# Fitting a helical minibinder to a bacterial UPF0235 protein

The site on UPF0235 protein EPO02_10025, from Bacteria, spans a helix, strands and loops, and mixes alanine, glycine, leucine and valine with polar and charged residues. Such small side chains offer little to grip, so a binder must cover the nonpolar surface closely while leaving polar groups a partner or access to water.

Target sequence: MAGKAAARPQATLSVRVQPRASRNEVAGLVGDQLKIKLTAPPVEGEANDACLKFLADLLDLAPSRLEILRGEHSRTKLIRITGLTQAEVTALLAKNV

Starting binder, 87 residues: QDETELIQRLKIAMRLIKQAFQEMKKEGGNKEEEKEFMKVLEQAIERLKRRLQNKGVSDELRKIVKKFLKILKRYIKELKAEEKSSQ

Predicted structure:
Amino acid sequence: MAGKAAARPQATLSVRVQPRASRNEVAGLVGDQLKIKLTAPPVEGEANDACLKFLADLLDLAPSRLEILRGEHSRTKLIRITGLTQAEVTALLAKNV
Amino acid sequence: QDETELIQRLKIAMRLIKQAFQEMKKEGGNKEEEKEFMKVLEQAIERLKRRLQNKGVSDELRKIVKKFLKILKRYIKELKAEEKSSQ
């Protein structure tokens, strides 16, 4: 792992957010999208912050490693994850479902 | 949790693992990534084995879990065979 700074892995994750749920949880797959439920209200900034925090906790990463690439105003969001390969992100999701 | 919800979550996890395996094979050649993925597969296998030991597991859930175990063990076997031939 050490010494691979030039080939820093990145992954993307497409999510569909359901706000105002009773608890934060992974709720399924909708096509290629990971459906997640969040307790946050459907207020854009709050839902976005809750989404990133939930995913960071799920992946055991600092929130700064995650950012919304697309869909800040949408329930469907594309998230970039720095420091993990696509397979590693998918595997961590599978482990924690 | 009821069994329907658990079956749905297991199917989600298995789809994610299959997707990760396919992506890793398509990208090729990263030994470190394959080692880490193999650890994930081993952990998934251990979780599934523990679920089989739980009382109250229906025959339907048991069949699904056994099917997934077979697939995961096959993936590990494929990754180990590739590791040997690349050394």

All structures and binding effects here come from computation, not from measurement. Each variant is compared with the parent, the best design up to that point. Edits always refer to binder residues. The first parent is the starting binder, which cannot be placed on the target with confidence.

## 1. I12R/N30F

Binder I12, in helix 1, becomes a charged arginine, and loop residue N30 becomes aromatic. Neither has assignable contacts in the parent. The variant is a poorer predicted binder. Its placement is also uncertain, so contacts cannot explain the drop or apportion it between the edits.

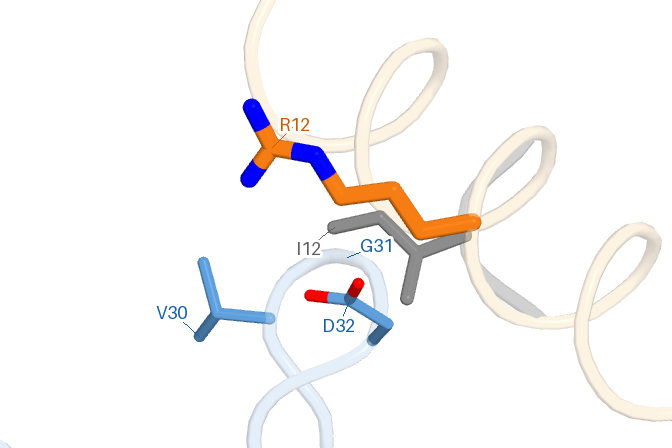
I12R near target V30, G31 and D32, with the old binder overlaid on the new pose (old side chain gray, new orange, target residues blue). These views use one predicted model apiece and draw its polar contacts as dashes; the text counts only contacts that most of the models share.

## 2. A13V

This edit adds two methyl groups to binder A13 in helix 1, whose partners are likewise undefined. It underperforms in silico. No dependable pose emerges. Valine favors helices less than alanine does, which may contribute.

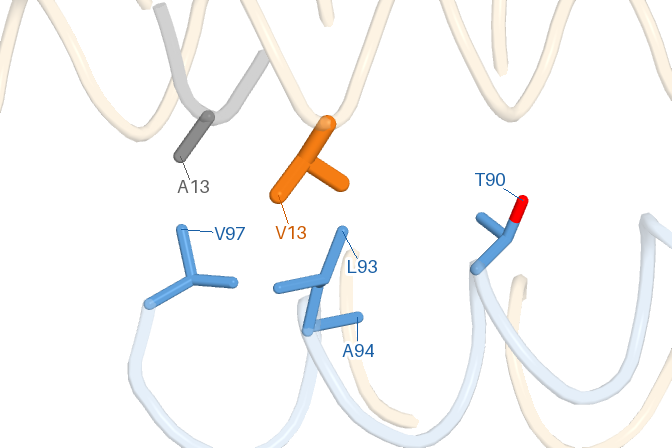
A13V with target T90, L93, A94 and V97.

## 3. L16I

Binder L16, another helix 1 residue without known partners, becomes its isomer isoleucine. Predicted binding is greatly improved. The binder now adopts a defined pose, with I16 against target L34 and L93, bridging a strand and the helix. Size and hydrophobicity hardly change, so the likely cause is shape: branching nearer the backbone may fit this leucine patch better. L16I is carried forward as the new parent.

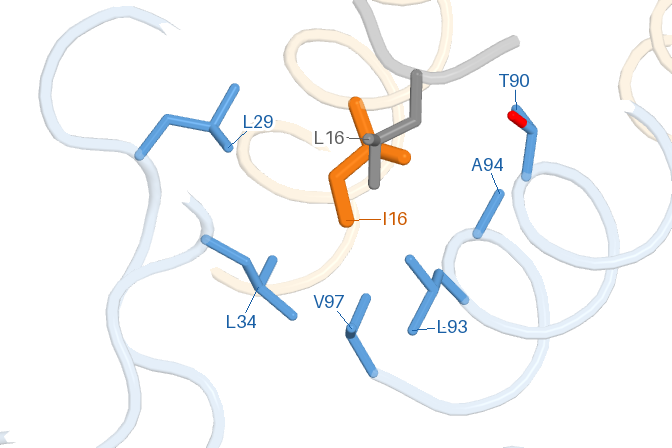
L16I among target L29, L34, T90, L93, A94 and V97.

## 4. V40F/D59K

Binder V40, in helix 2, rests on target A87 and A91, while D59, in helix 3, makes no lasting contact. The pair of edits is computed to be strongly unfavorable. The pose becomes unreliable. A phenyl ring could be too large for the space over the alanines, but this variant cannot separate that from the charge reversal.

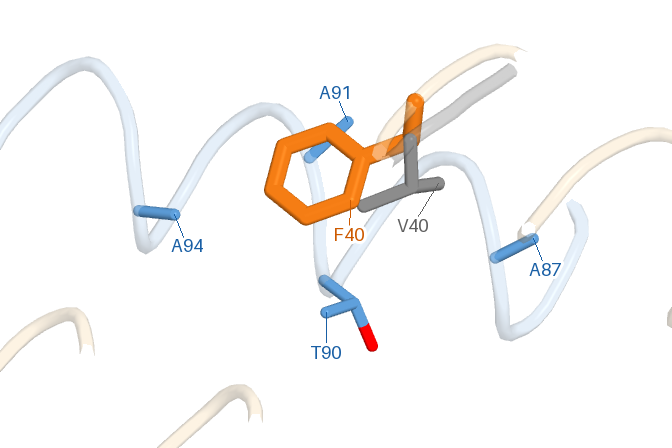
V40F overlaid on the earlier pose, with target A87, T90, A91 and A94.

## 5. I12V/V40R

Binder I12 covers target V26, A27, G28 and V97, and V40 covers target A87 and A91. One is shortened, and the other becomes long and charged. The result is a much poorer predicted binder, with no well-defined placement. Both edits disturb nonpolar contacts, so either could be responsible.

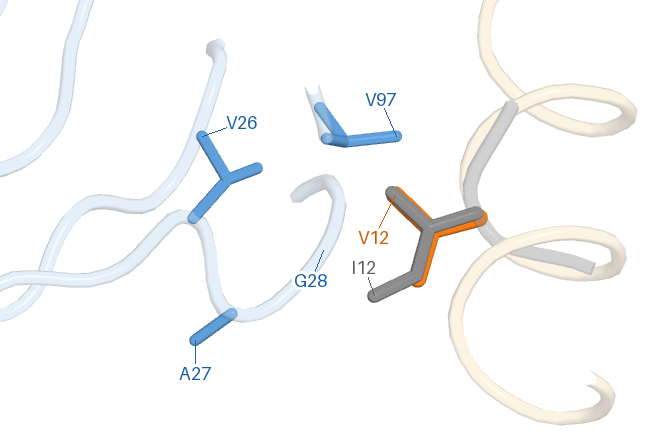
I12V overlaid on the earlier pose, with target V26, A27, G28 and V97.

## 6. I17M/Q43K

Binder I17, in helix 1, leans on target A94, and Q43, in helix 2, only grazes target A91. Together the edits are predicted to weaken binding sharply. Confidence in the pose is lost. Flexible methionine may support the contact less well than isoleucine, though the added lysine is an equally open suspect.

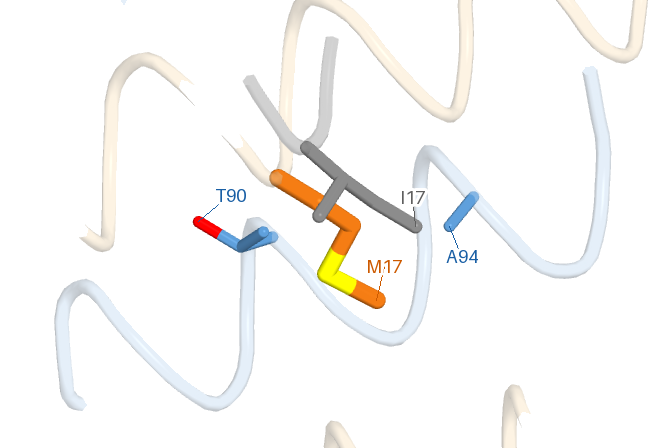
I17M beside target T90 and A94.

## 7. E33D

Binder loop residue E33, which has no persistent target partner, is shortened by one methylene. Predicted binding is greatly reduced. D33 also stays off the target, but binder E36 loses its packing against target T85 and lies close to target E88. The effect seems indirect: an altered loop may shift helix 2 and bring two negative charges together.

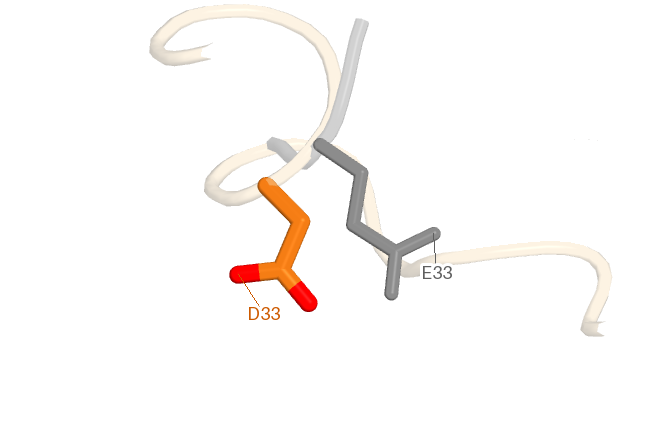
E33D, with no target residue near enough to draw.

## 8. A20R

Binder A20, in helix 1, presents its methyl group to target T90. Arginine here underperforms by a wide margin in silico. R20 touches both target Q86 and T90, and a like-charge approach between binder E23 and target D32 disappears. These apparent gains do not explain the result. Perhaps a small residue lets the helix sit closer.

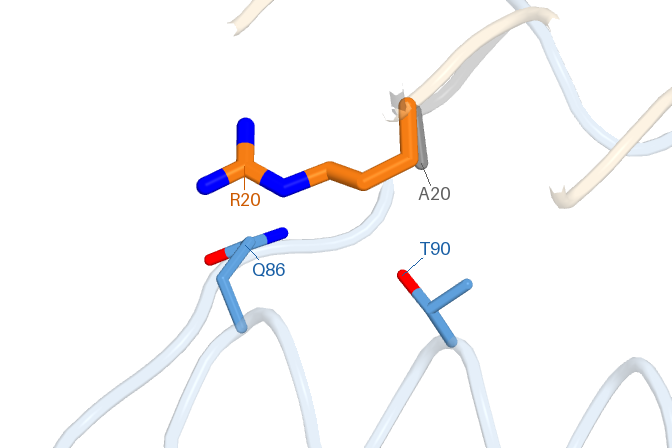
A20R with target Q86 and T90.

## 9. E36V

Binder E36, in helix 2, lies against target T85 and hydrogen-bonds to it. Replacing it with valine is computed to be highly unfavorable. V36 contacts target A87 instead, and binder I16 loses target L34. Valine cannot supply the side-chain hydrogen bond, and losing that anchor may loosen packing elsewhere.

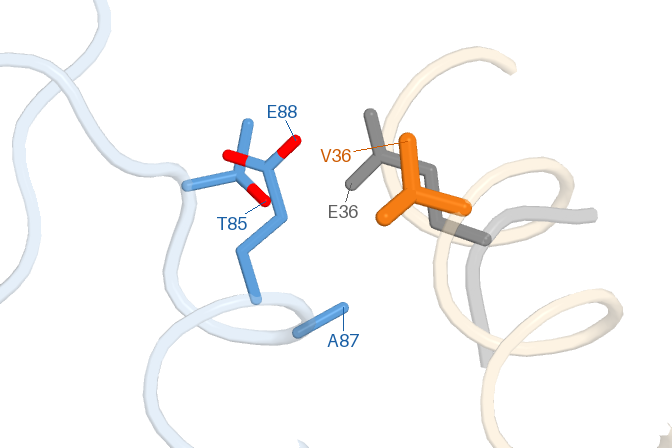
E36V near target T85, A87 and E88.

## 10. V40F

Phenylalanine now replaces binder V40, the partner of target A87 and A91, with no accompanying edit. The variant is a far poorer predicted binder. F40 meets target A91 and A94, while binder E36 and R47 lose their packing against target T85 and K95, respectively. The ring probably displaces helix 2, and this edit alone could account for the drop in variant 4.

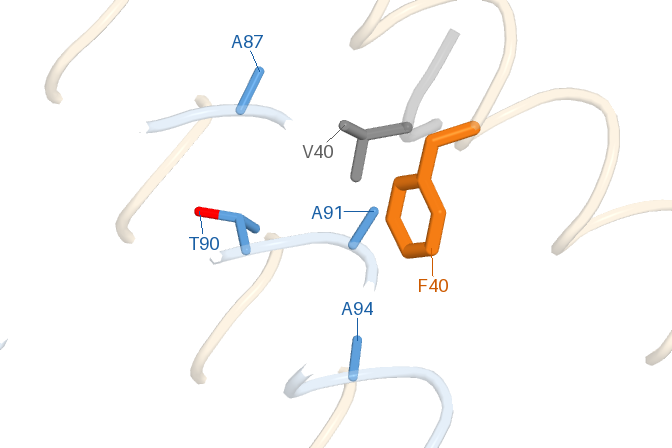
V40F with target A87, T90, A91 and A94.

## 11. V40H/Q43R

Binder V40, over target A87 and A91, and Q43, at the fringe of target A91, both become larger polar residues. Predicted binding falls steeply, and the binder can no longer be placed reliably. This fits a need for a compact residue at position 40, although the share due to Q43R is unknown.

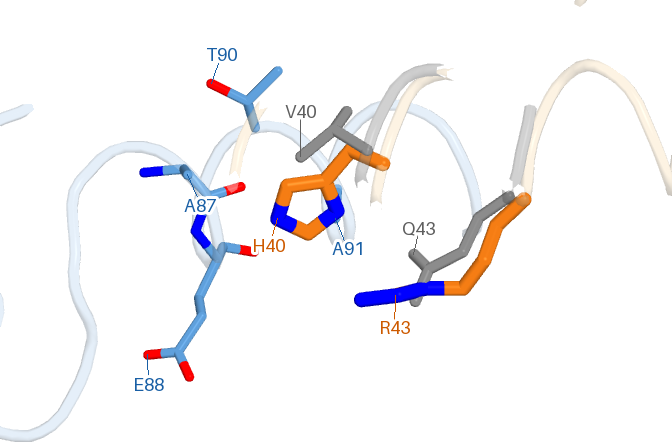
V40H/Q43R overlaid on the earlier pose, with target A87, E88, T90 and A91.

## 12. I12V

This edit removes just one carbon from binder I12, which spans target V26, A27, G28 and V97. It is predicted to weaken binding greatly. The pose becomes uncertain, suggesting that isoleucine's full reach is needed to link the strand with the target's C-terminus. Variant 5 thus contains an edit that is damaging by itself, and says little about V40R.

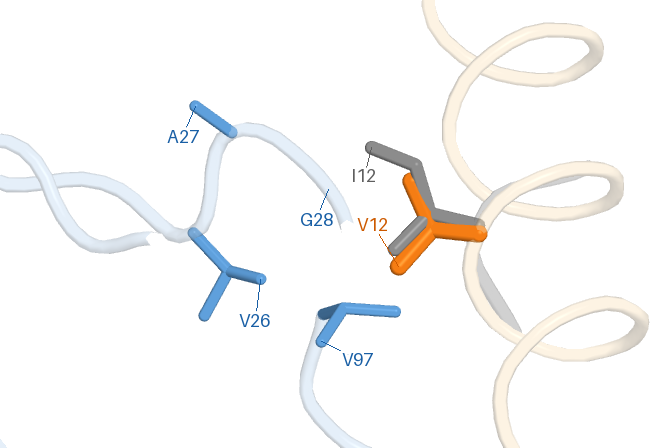
I12V overlaid on the earlier pose, with target V26, A27, G28 and V97.

## 13. R15L

Binder R15, in helix 1, lies along target L29 and is exchanged for nonpolar leucine. The variant heavily underperforms in silico. The binder docks differently, with L15 against target L13 and D32. Arginine offers both an aliphatic stem and a hydrogen-bonding tip, and losing that combination may remove a restraint on orientation.

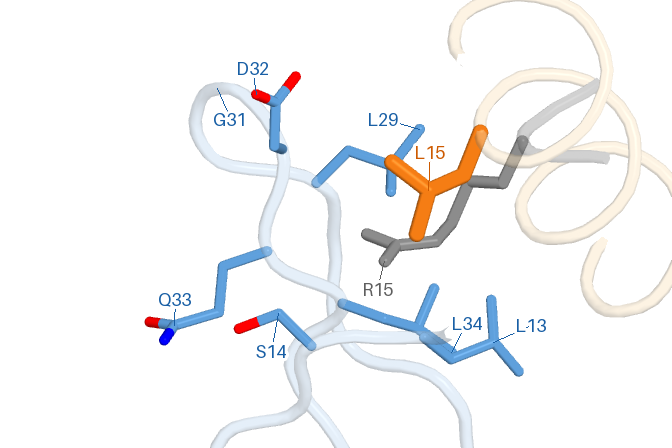
R15L near target L13, L29, D32 and L34, with the old binder overlaid on the new pose.

## 14. E32Y/E33D

Binder loop residues E32 and E33 both lack stable target contacts. The first becomes aromatic and the second shorter. This variant is a better predicted binder. Y32 settles against target Q86 and A87, binder K31 gains contact with target Q86, and D33 remains unengaged. Since E33D alone is unfavorable on the same parent, tyrosine is the likely source of the gain, perhaps by covering the start of the target helix. Both edits join L16I in the new parent.

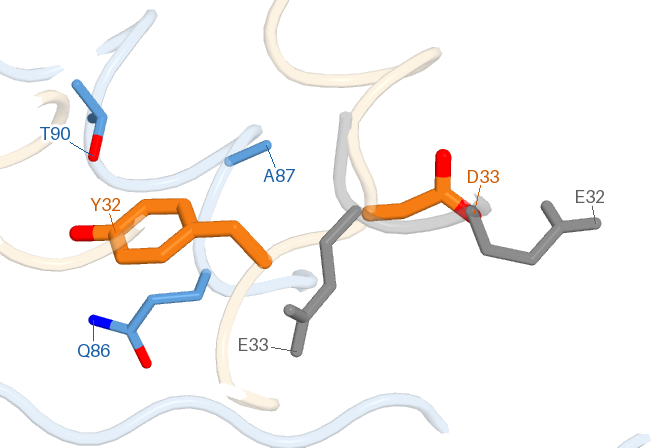
E32Y/E33D with target Q86, A87 and T90, the old binder overlaid on the new pose.

## 15. Q19H/A20R

In helix 1, binder Q19 touches target D32 and A20 touches target T90. Changing both is computed to be very unfavorable. No trustworthy pose remains. A20R is already costly on the previous parent, so histidine need not be the cause.

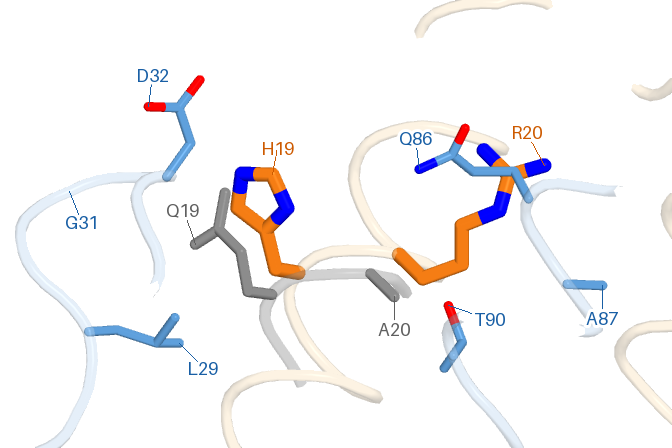
Q19H/A20R near target L29, D32, Q86 and T90.

## 16. Q19H/V40F

Rings replace binder Q19, next to target D32, and V40, over target A87 and A91. Predicted binding is much reduced. H19 keeps target D32, but F40 retains only target A91. Binder L10, A13 and R47 gain target V97, while R9 loses it and R47 leaves target K95. The reshuffling suggests that F40 again shifts the helices, though H19 may contribute.

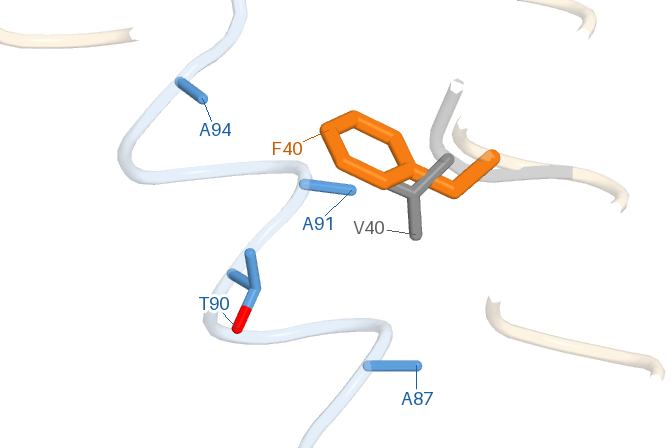
V40F in the double variant, with target A87, T90, A91 and A94.

## 17. Q19H/F37L

Binder Q19 contacts target D32, whereas F37, in helix 2, only brushes target A87 and T90. The two edits yield a far poorer predicted binder. The pose changes, leaving H19 without a regular partner and L37 against target T90 and A91. Histidine may suit this edge poorly, or F37 may brace the binder's own fold. The effects cannot be separated.

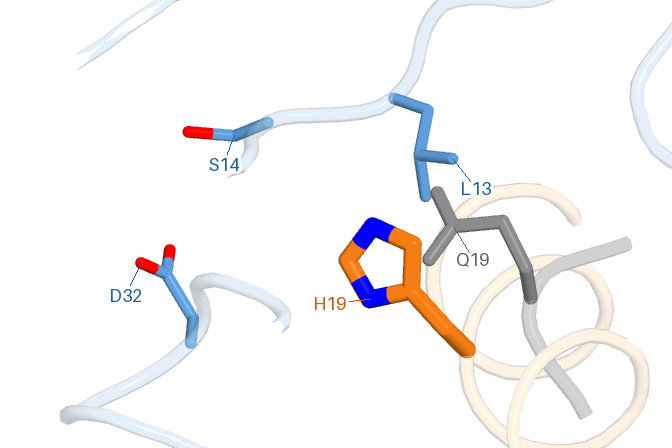
Q19H near target L13, S14 and D32, with the old binder overlaid on the new pose.

## 18. E42K

This edit reverses the charge of binder E42, a helix 2 residue with no sustained target contact. Predicted binding is essentially unchanged. K42 makes no such contact either, which probably explains the indifference. The parent is retained.

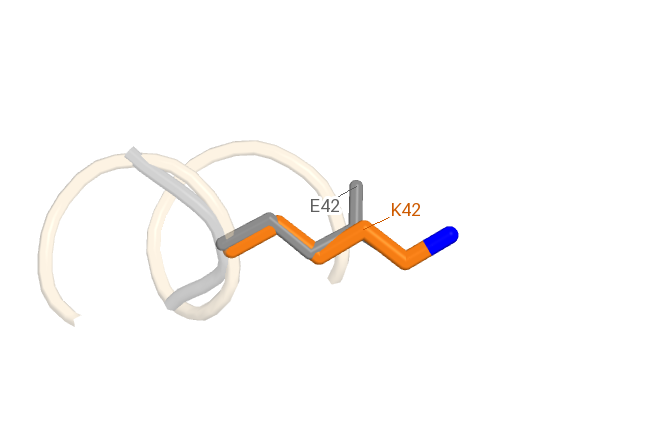
E42K, with no target residue near enough to draw.

## What this target wants from a binder

The best design is variant 14, carrying L16I/E32Y/E33D. It has a confidently modelled interface and is a far better predicted binder than the start.

Final sequence: QDETELIQRLKIAMRIIKQAFQEMKKEGGNKYDEKEFMKVLEQAIERLKRRLQNKGVSDELRKIVKKFLKILKRYIKELKAEEKSSQ

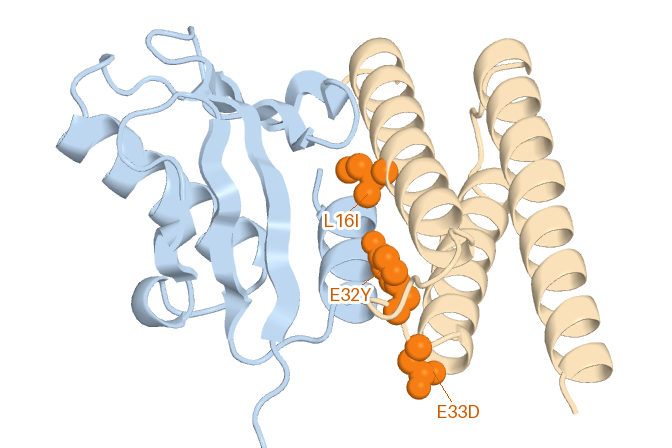
The final complex, with the target pale blue, the binder pale orange and side chains that differ from the start as orange spheres.

The predictions favor closely fitted aliphatic side chains on helix 1. Binder I12 covers target V26, A27, G28 and V97, and I16 meets target L34, L93 and V97. Both positions prefer isoleucine over the close relative tried. Small or branched nonpolar residues line the target helix: binder A13 and I17 on target A94, A20 on target T90, and V40 on target A87 and A91.

At the rim, the predictions favor side chains that can both pack and hydrogen-bond. In the final model, binder R15 bonds to the backbone of target L29, and E36 bonds to target T85. An aromatic residue appears useful at binder position 32, beside target Q86 and A87. Binder E5 forms a salt bridge with target R23, and R9 and R47 rest against target V97 and K95, although these remain untested by edits.

The predictions argue against bulk at binder positions 20 and 40, shortening I12, and making R15 or E36 nonpolar. Q19H appears only in unfavorable combinations, so its own effect is unresolved. Even positions off the interface need care: E42K is computed to be neutral, but E33D without Y32 is predicted to weaken binding greatly.